How do you grip a surface where oily side chains, exposed backbone and charged groups sit side by side? This site on a DUF1840 domain-containing protein from Betaproteobacteria mixes strands, helices and loops, and a binder has to cover its hydrophobic parts without leaving buried polar groups short of partners.

Target sequence: MLITFKSATNADLIMHEKSGKEILLLLGKNPDEARGIITVEQLPGAVATLQQATAAEKASSSETATSPSETEPDDEPPVSLAQRAAPFIDMLERAIKAGNPVLWGV

Starting binder, a helical miniprotein of 89 residues: MSEREIIRALRAYFNRFNGNVIGQLNDVIADGKKSGDHERVFIILMAIVKQMVKRVLIQNGVTASEEEIDRYTRLMAEPYVRRARRKLQ

A model of the two together, with the target as the first chain:
């Protein structure tokens, strides 16, 4: 149900499994593995990858903005990838500054 | 750090990451509708909000009792709890 991401000197970040697996797939990780790591060396690339993915989704959404969006009641906009990933990107940026990897499944 | 300053930091954090909380809550609600376990929606929502409260406290160098953390969690969770109740009707 929930995935917990850990990094030394950082608070844990928990998120719904759907969101966590989406992020892991974007990073080329296998979300079906019980545990994994983004090494200190991999952290800057992970941030860049997620930022590029959020920019690509935003560009695609703008091109199809005239299409009806299927949501529940009409007063709620869709949650973008940028919004879904924001706290994880924040965690990665803090991990870069601290020089610590990010782990899950431990 | 004063309680006023702590609450200001919490409000800033939750405003910054509101979209993430809404997205996660939508997924939690969908799970609850499929399972029929609506109470579990609120348990999970409170866990997510509590961890975010803890993150803000750690980021600001604040030590707080479990009672204080729970109080801040309830304060920050209120709009999300209302949303979940509407959606689960």
């Amino acid at each position: 149900m929930l995935i917990t991401f850990k990094s030394a000197t950082n608070a844990d970040l928990i998120m719904h499994e759907k969101s966590g697996k989406e992020i892991l797939l974007l990073l080329g990780k296998n979300p079906d593995e019980a545990r994994g790591i983004i090494t200190v060396e991999q952290l800057p690339g992970a941030v860049a990858t997620l930022q590029q993915a959020t920019a690509a989704e935003k560009a695609s959404s703008s091109e199809t903005a005239t299409s009806p969006s299927e949501t529940e009641p009409d007063d709620e906009p869709p949650v973008s990838l940028a919004q879904r990933a924001a706290p994880f990107i924040d965690m990665l940026e803090r991990a870069i500054k601290a020089g610590n990897p990010v782990l899950w499944g431990v | 750090m004063s309680e006023r300053e702590i609450i200001r930091a919490l409000r800033a954090y939750f405003n910054r990451f509101n979209g993430n909380v809404i997205g996660q809550l939508n997924d939690v609600i969908a799970d609850g509708k499929k399972s029929g376990d609506h109470e579990r929606v609120f348990i999970i929502l409170m866990a997510i909000v509590k961890q975010m409260v803890k993150r803000v406290l750690i980021q600001n160098g604040v030590t707080a009792s479990e009672e204080e953390i729970d109080r801040y969690t309830r304060l920050m969770a209120e709009p999300y709890v209302r949303r979940a109740r509407r959606k689960l009707q």

All structures and outcomes here are computed, with no experiment behind them. Each design is compared with the reference, the best design so far, which is initially the starting binder.

Q: Arg16, on the binder's first helix, forms a salt bridge with target Asp90. True or false: the swap R16K changes predicted binding very little.

A: False; predicted binding deteriorates. Lysine finds no steady partner, and binder Arg86 loses its bridge to target Glu76. Charge alone seems insufficient without arginine's reach and broad guanidinium group.

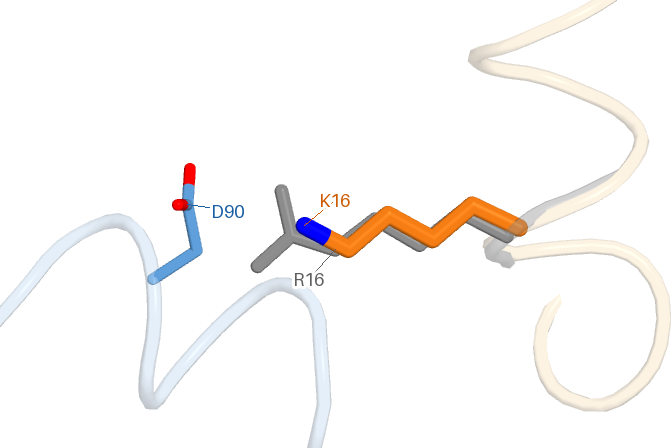
R16K near target Asp90, with the old side chain in gray, the new one in orange and the target in blue. Only one of the repeated predictions is pictured each time, with dashes for its possible hydrogen bonds; the text goes by what most predictions agree on, which may be fewer bonds.

Q: Binder Asp27, also on the first helix, rests against target His16 and Lys18, pairing with the lysine's charge. Is D27Y expected to increase affinity?

A: No; little change is expected, and the reference stays. Tyrosine lies against target His16, Lys18 and Ser19, and this packing may offset the lost salt bridge.

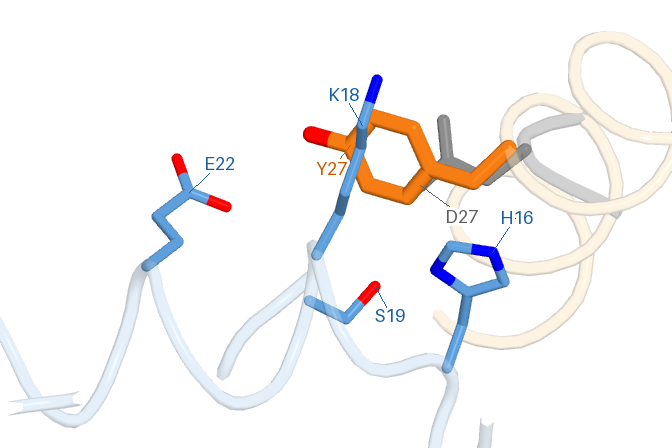
D27Y with target His16, Lys18, Ser19 and Glu22.

Q: Binder Phe17 covers Ala86, Pro87 and Asp90 on a target helix. Can I order F17R without worrying about losing binding?

A: No, predicted binding drops sharply. No reliable bound structure emerges, plausibly because a charged group suits the nonpolar alanine and proline poorly.

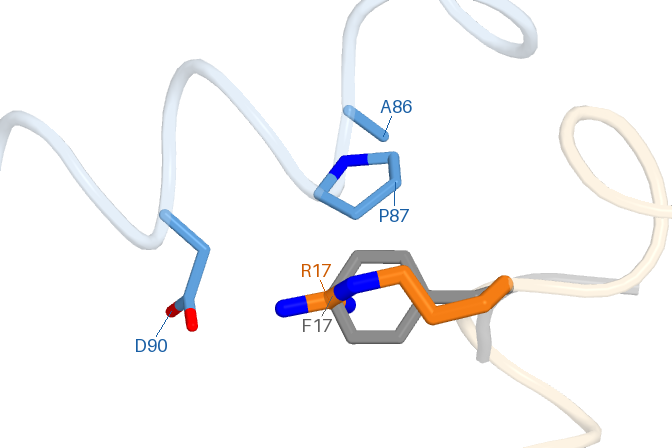
F17R laid onto the reference pose, with target Ala86, Pro87 and Asp90.

Q: Binder Gln24 touches target Met15 and hydrogen-bonds to the backbone of target His16. What does Q24Y do to the strength of the complex?

A: It greatly weakens the modelled complex, leaving the binder's placement uncertain. A rigid ring probably cannot reproduce the amide's bond to the strand.

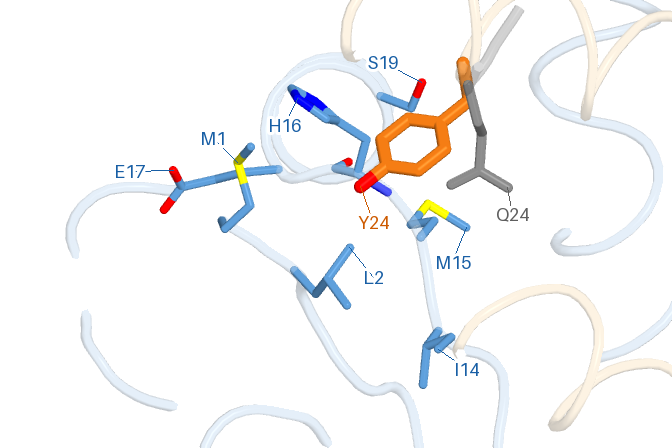
Q24Y laid onto the reference pose, near target Ile14, Met15, His16 and Ser19.

Q: Lys87, on the binder's third helix, bridges to target Glu72 and Glu76. True or false: K87F hardly alters predicted binding.

A: False; binding is predicted to worsen. Phenylalanine only grazes target Glu76, and binder Arg86 loses its bridge there too. This acidic stretch appears to prefer a positive partner.

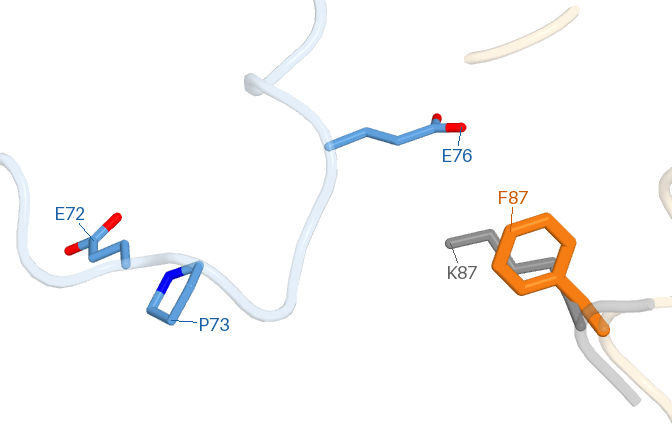
K87F with target Glu72, Pro73 and Glu76.

Q: Back at binder Asp27, beside target His16 and Lys18, is D27W expected to raise affinity?

A: No; a decrease is expected. Tryptophan touches both residues but has neither aspartate's salt bridge nor tyrosine's contact with target Ser19, so the lost charge may go uncompensated.

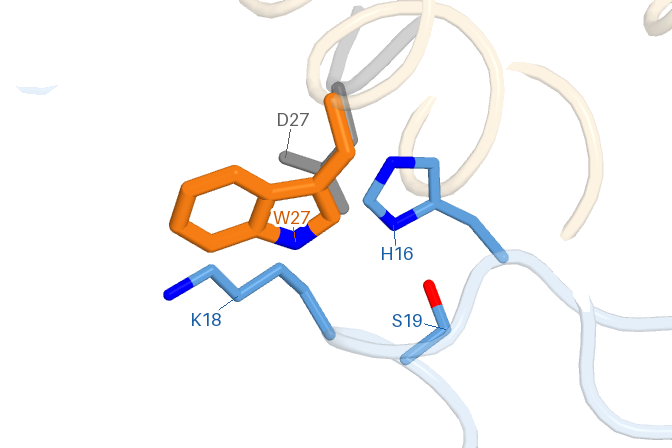
D27W with target His16, Lys18 and Ser19.

Q: Binder Ile22, on the first helix, leans on Val79 in a target loop. Is I22W safe to order?

A: No, a large loss of binding is predicted. Tryptophan holds no steady contact. Binder Arg83 and Arg86 lose their bridges to target Glu76, although binder Lys87 gains one to target Asp75. The bulky ring may displace the loop.

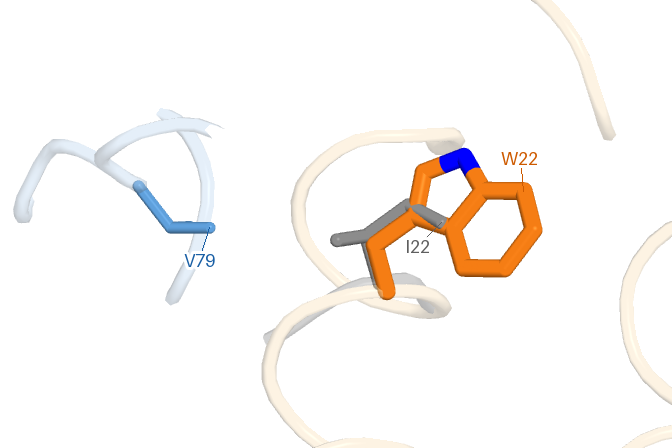
I22W beside target Val79.

Q: Binder Asn26, one turn along, only brushes target Val79. How does N26L affect the strength of the complex?

A: It weakens the predicted complex. Leucine and binder Lys87 settle against target Glu76, while binder Arg86 loses its bridge to it. Nonpolar contact is probably a poor trade beside a carboxylate.

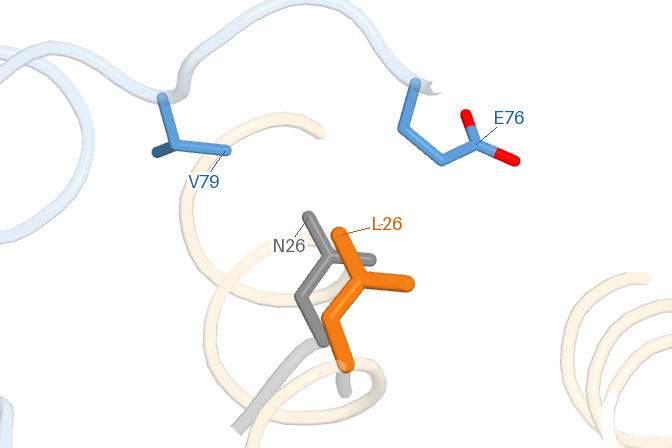
N26L with target Glu76 and Val79.

Q: Binder Asp31, late in the first helix, hydrogen-bonds to target His16. True or false: D31F makes little difference to predicted binding.

A: False; computed binding deteriorates badly, with no trustworthy docked arrangement. Phenylalanine cannot supply that hydrogen bond, and its bulk may add to the damage.

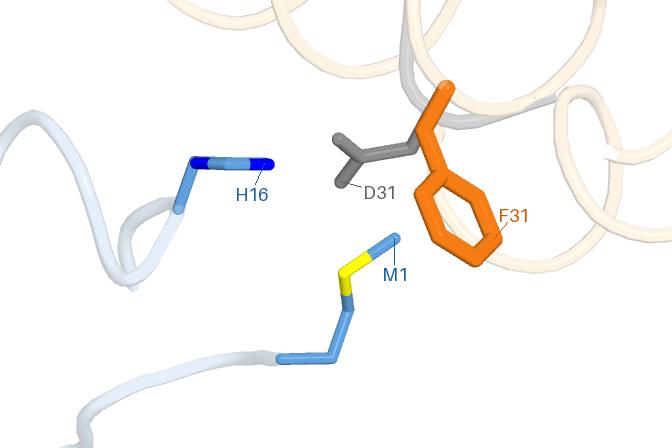
D31F laid onto the reference pose, with target Met1 and His16.

Q: Binder Asp27 still holds target His16 and Lys18. Should we expect higher affinity from D27S?

A: No; a steep decrease is expected, and the binder cannot be placed with confidence. Serine lacks both aspartate's charge and the aromatics' packing surface, which may explain why it fares worse than either.

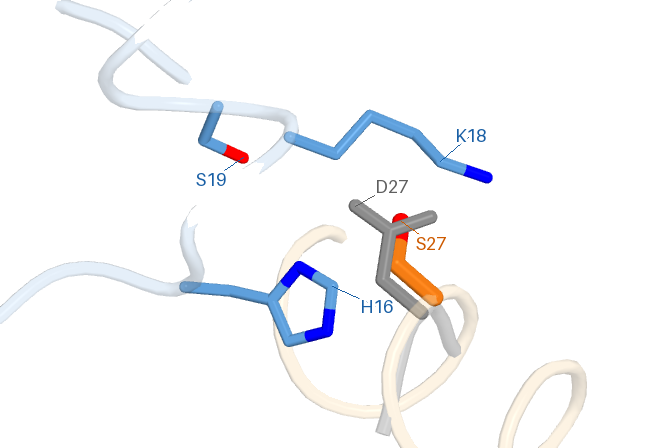
D27S with target His16, Lys18 and Ser19.

Q: Ala47, on the binder's second helix, scarcely reaches Ile14 on a target strand. Can I order A47L without risking binding?

A: Yes, binding is predicted to improve, and this design becomes the reference. Leucine reaches target Ile14, likely filling a hydrophobic gap, and binder Arg55 gains contact with target Leu13. Binder Asp27 loses its packing against target Lys18, and binder Arg86 its bridge to target Glu76.

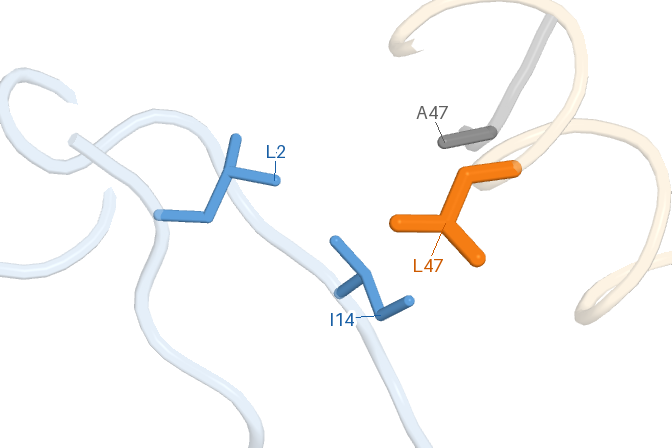
A47L with target Leu2 and Ile14.

Q: With Leu47 carried forward, binder Arg16 still pairs with target Asp90. What does R16P do to the complex?

A: It severely weakens predicted binding. Proline makes no lasting contact, and binder Phe17 loses its whole patch. Binder Arg55 bridges to target Asp90 but sits near the like charge of target Arg94. Lacking a backbone NH, proline probably distorts the helix.

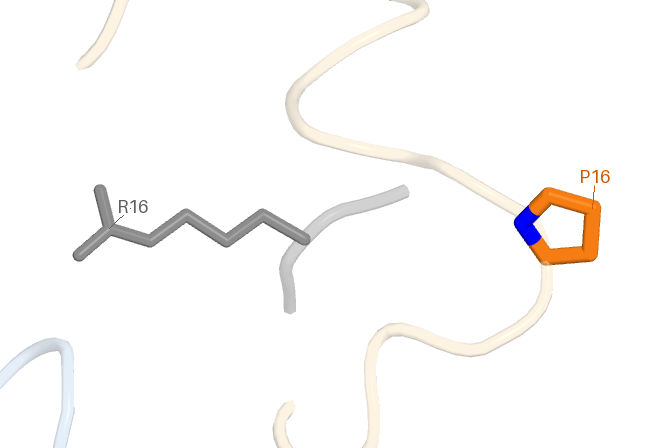
R16P, with the old binder laid onto the new pose.

Q: True or false: on this reference, replacing the binder arginine that bridges to target Asp90, through R16K, leaves predicted binding much the same.

A: False; predicted binding falls. Lysine again holds no partner, and this time binder Lys87 loses its bridge to target Glu76. The repeat supports a need for arginine's geometry.

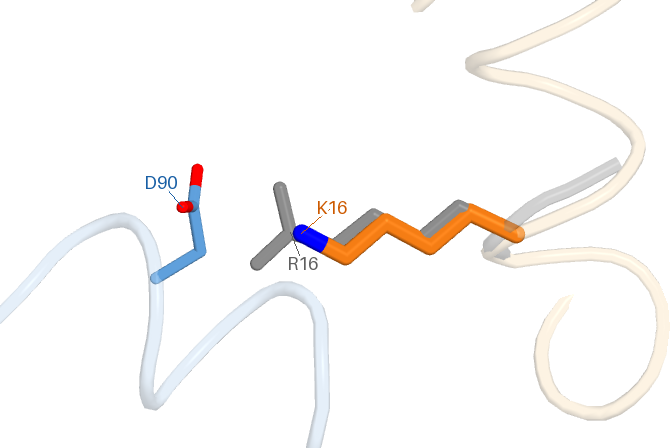
R16K beside target Asp90.

Q: Binder Phe17 spans target Ala86, Pro87 and Asp90. Is F17V expected to increase affinity?

A: No; lower affinity is expected. Valine reaches only target Pro87, and binder Leu47 slips off target Ile14, despite some added packing elsewhere. Together with F17R, this suggests that both size and hydrophobicity matter here.

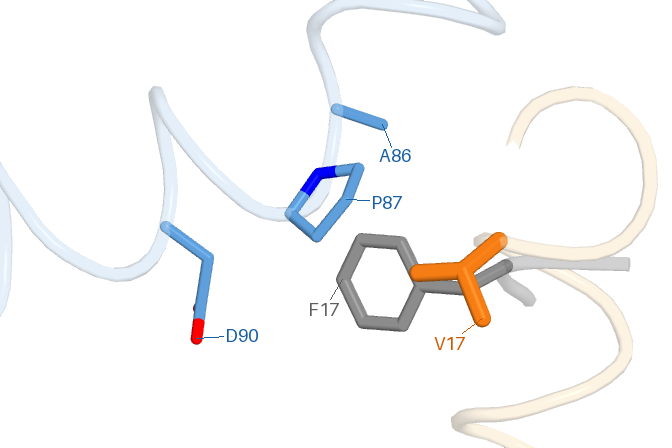
F17V with target Ala86, Pro87 and Asp90.

Q: Binder Arg55, on the second helix, hydrogen-bonds to the target backbone at Ala11 and Asp12 and touches target Ala11 and Leu13. Can I safely order R55Y?

A: No, predicted binding falls a long way. Tyrosine contacts target Asn10 and Arg94 and hydrogen-bonds to target Asp90 and Arg94, but the backbone bonds vanish. The new contacts apparently cannot replace that grip on the loop.

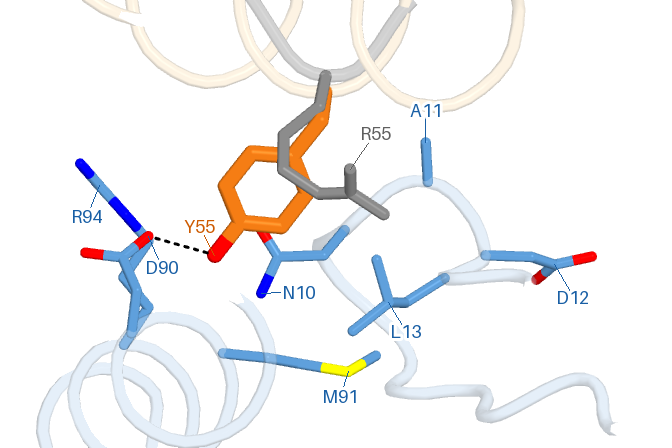
R55Y with target Asn10, Ala11, Asp12, Asp90 and Arg94.

Q: Binder Ile58, a turn further on, sits against target Ala11. What does I58V do to the strength of the complex?

A: Nothing notable is predicted, so the reference keeps isoleucine. Valine still touches target Ala11 while other contacts shuffle, suggesting that the extra carbon contributes little.

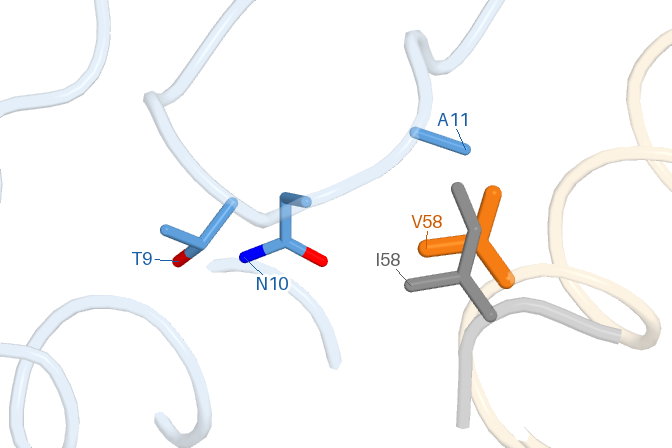
I58V with target Thr9, Asn10 and Ala11.

Q: Binder Asn20, on the first helix, hydrogen-bonds to the backbone of target Arg84 and touches target Pro87. True or false: N20F changes predicted binding very little.

A: False; predicted binding improves, making this the reference. The ring nestles among target Leu13, Met15, Arg84 and Pro87, and burying that surface between strand and helix likely outweighs the lost hydrogen bond. Binder Gln24 also gains a bond to target Ser19, though binder Leu47 loses contact with target Ile14.

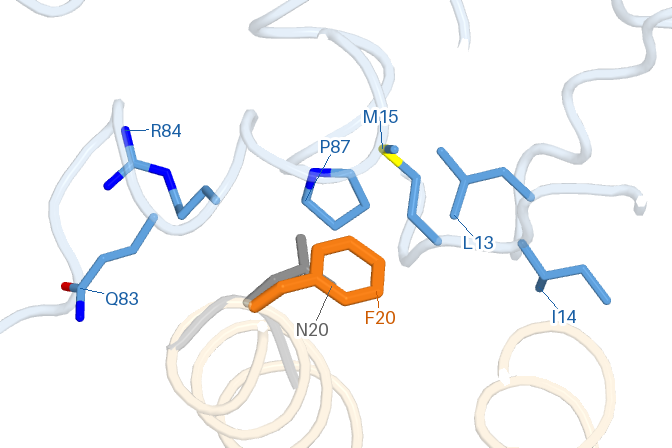
N20F with target Leu13, Met15, Arg84 and Pro87.

Q: Binder Ile44, on the second helix, meets target Leu2. Is I44V expected to improve affinity?

A: No; about the same affinity is expected, and the swap is not kept. Valine preserves the hydrophobic contact, which seems sufficient, although binder Gln51 loses its bond to the backbone of target Asp12.

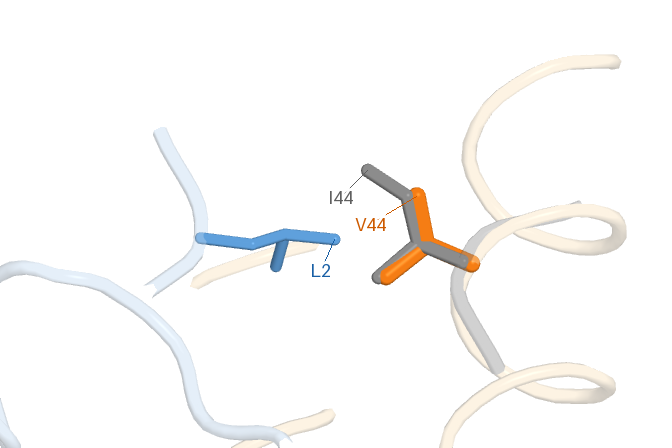
I44V beside target Leu2.

Q: Binder Arg55 now hydrogen-bonds to target Asn10 and the target backbone at Ala11 and Asp12, while resting on that alanine. Can I order R55Q without losing binding?

A: Yes, binding is expected to improve, and the swap is kept. Glutamine retains the bonds to target Asn10 and the Ala11 backbone, holding the loop in a way tyrosine does not. The contacts do not fully explain the gain. Removing a positive charge near target Arg94 may help, but binder Arg16 now sits close to that residue.

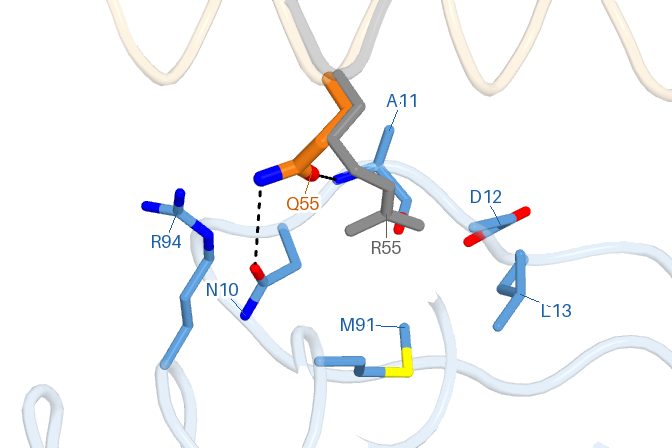
R55Q with target Asn10, Ala11, Asp12 and Arg94.

The best design overall combines A47L, N20F and R55Q. Its modelled interface is confident, and it is predicted to bind far better than the start.

Final sequence: MSEREIIRALRAYFNRFNGFVIGQLNDVIADGKKSGDHERVFIILMLIVKQMVKQVLIQNGVTASEEEIDRYTRLMAEPYVRRARRKLQ

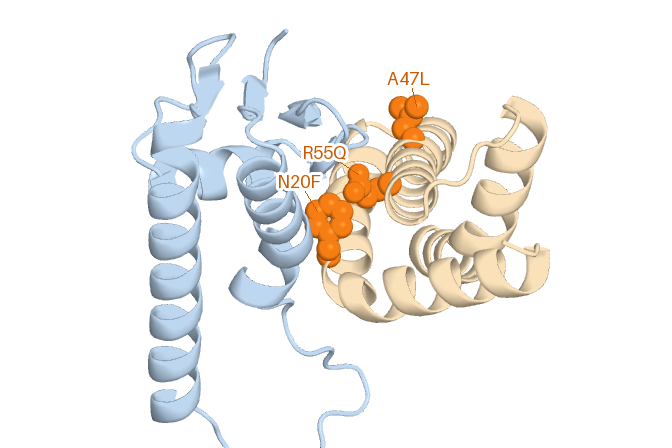
The final complex, with the target in pale blue, the binder in pale orange and the A47L, N20F and R55Q side chains as orange spheres.

So what does this target want? The predictions favor large hydrophobic rings at binder positions 17 and 20, covering target Pro87 and the neighboring strand. Aliphatic side chains at binder positions 44, 48 and 58 meet target Leu2, Ile14 and Ala11, with valine tolerated at 44 and 58. Leucine is favored over alanine at binder position 47, although its direct contact does not persist.

Around that center, the models favor amides that bond to the target backbone: binder Gln24, Gln55 and the unvaried Gln51. They also favor well-matched charged side chains, with binder Arg16 facing target Asp90, binder Asp27 and Asp31 facing target Lys18 and His16, and binder Arg83 and Lys87 facing target Glu76.

On the binder, the predictions argue against lysine or proline at 16, arginine or valine at 17, leucine at 26, and serine or tryptophan at 27, where tyrosine merely breaks even. They also disfavor the aromatics tried at 22, 24, 31, 55 and 87. Added bulk seems to pay only where there is nonpolar target surface to cover and room to reach it.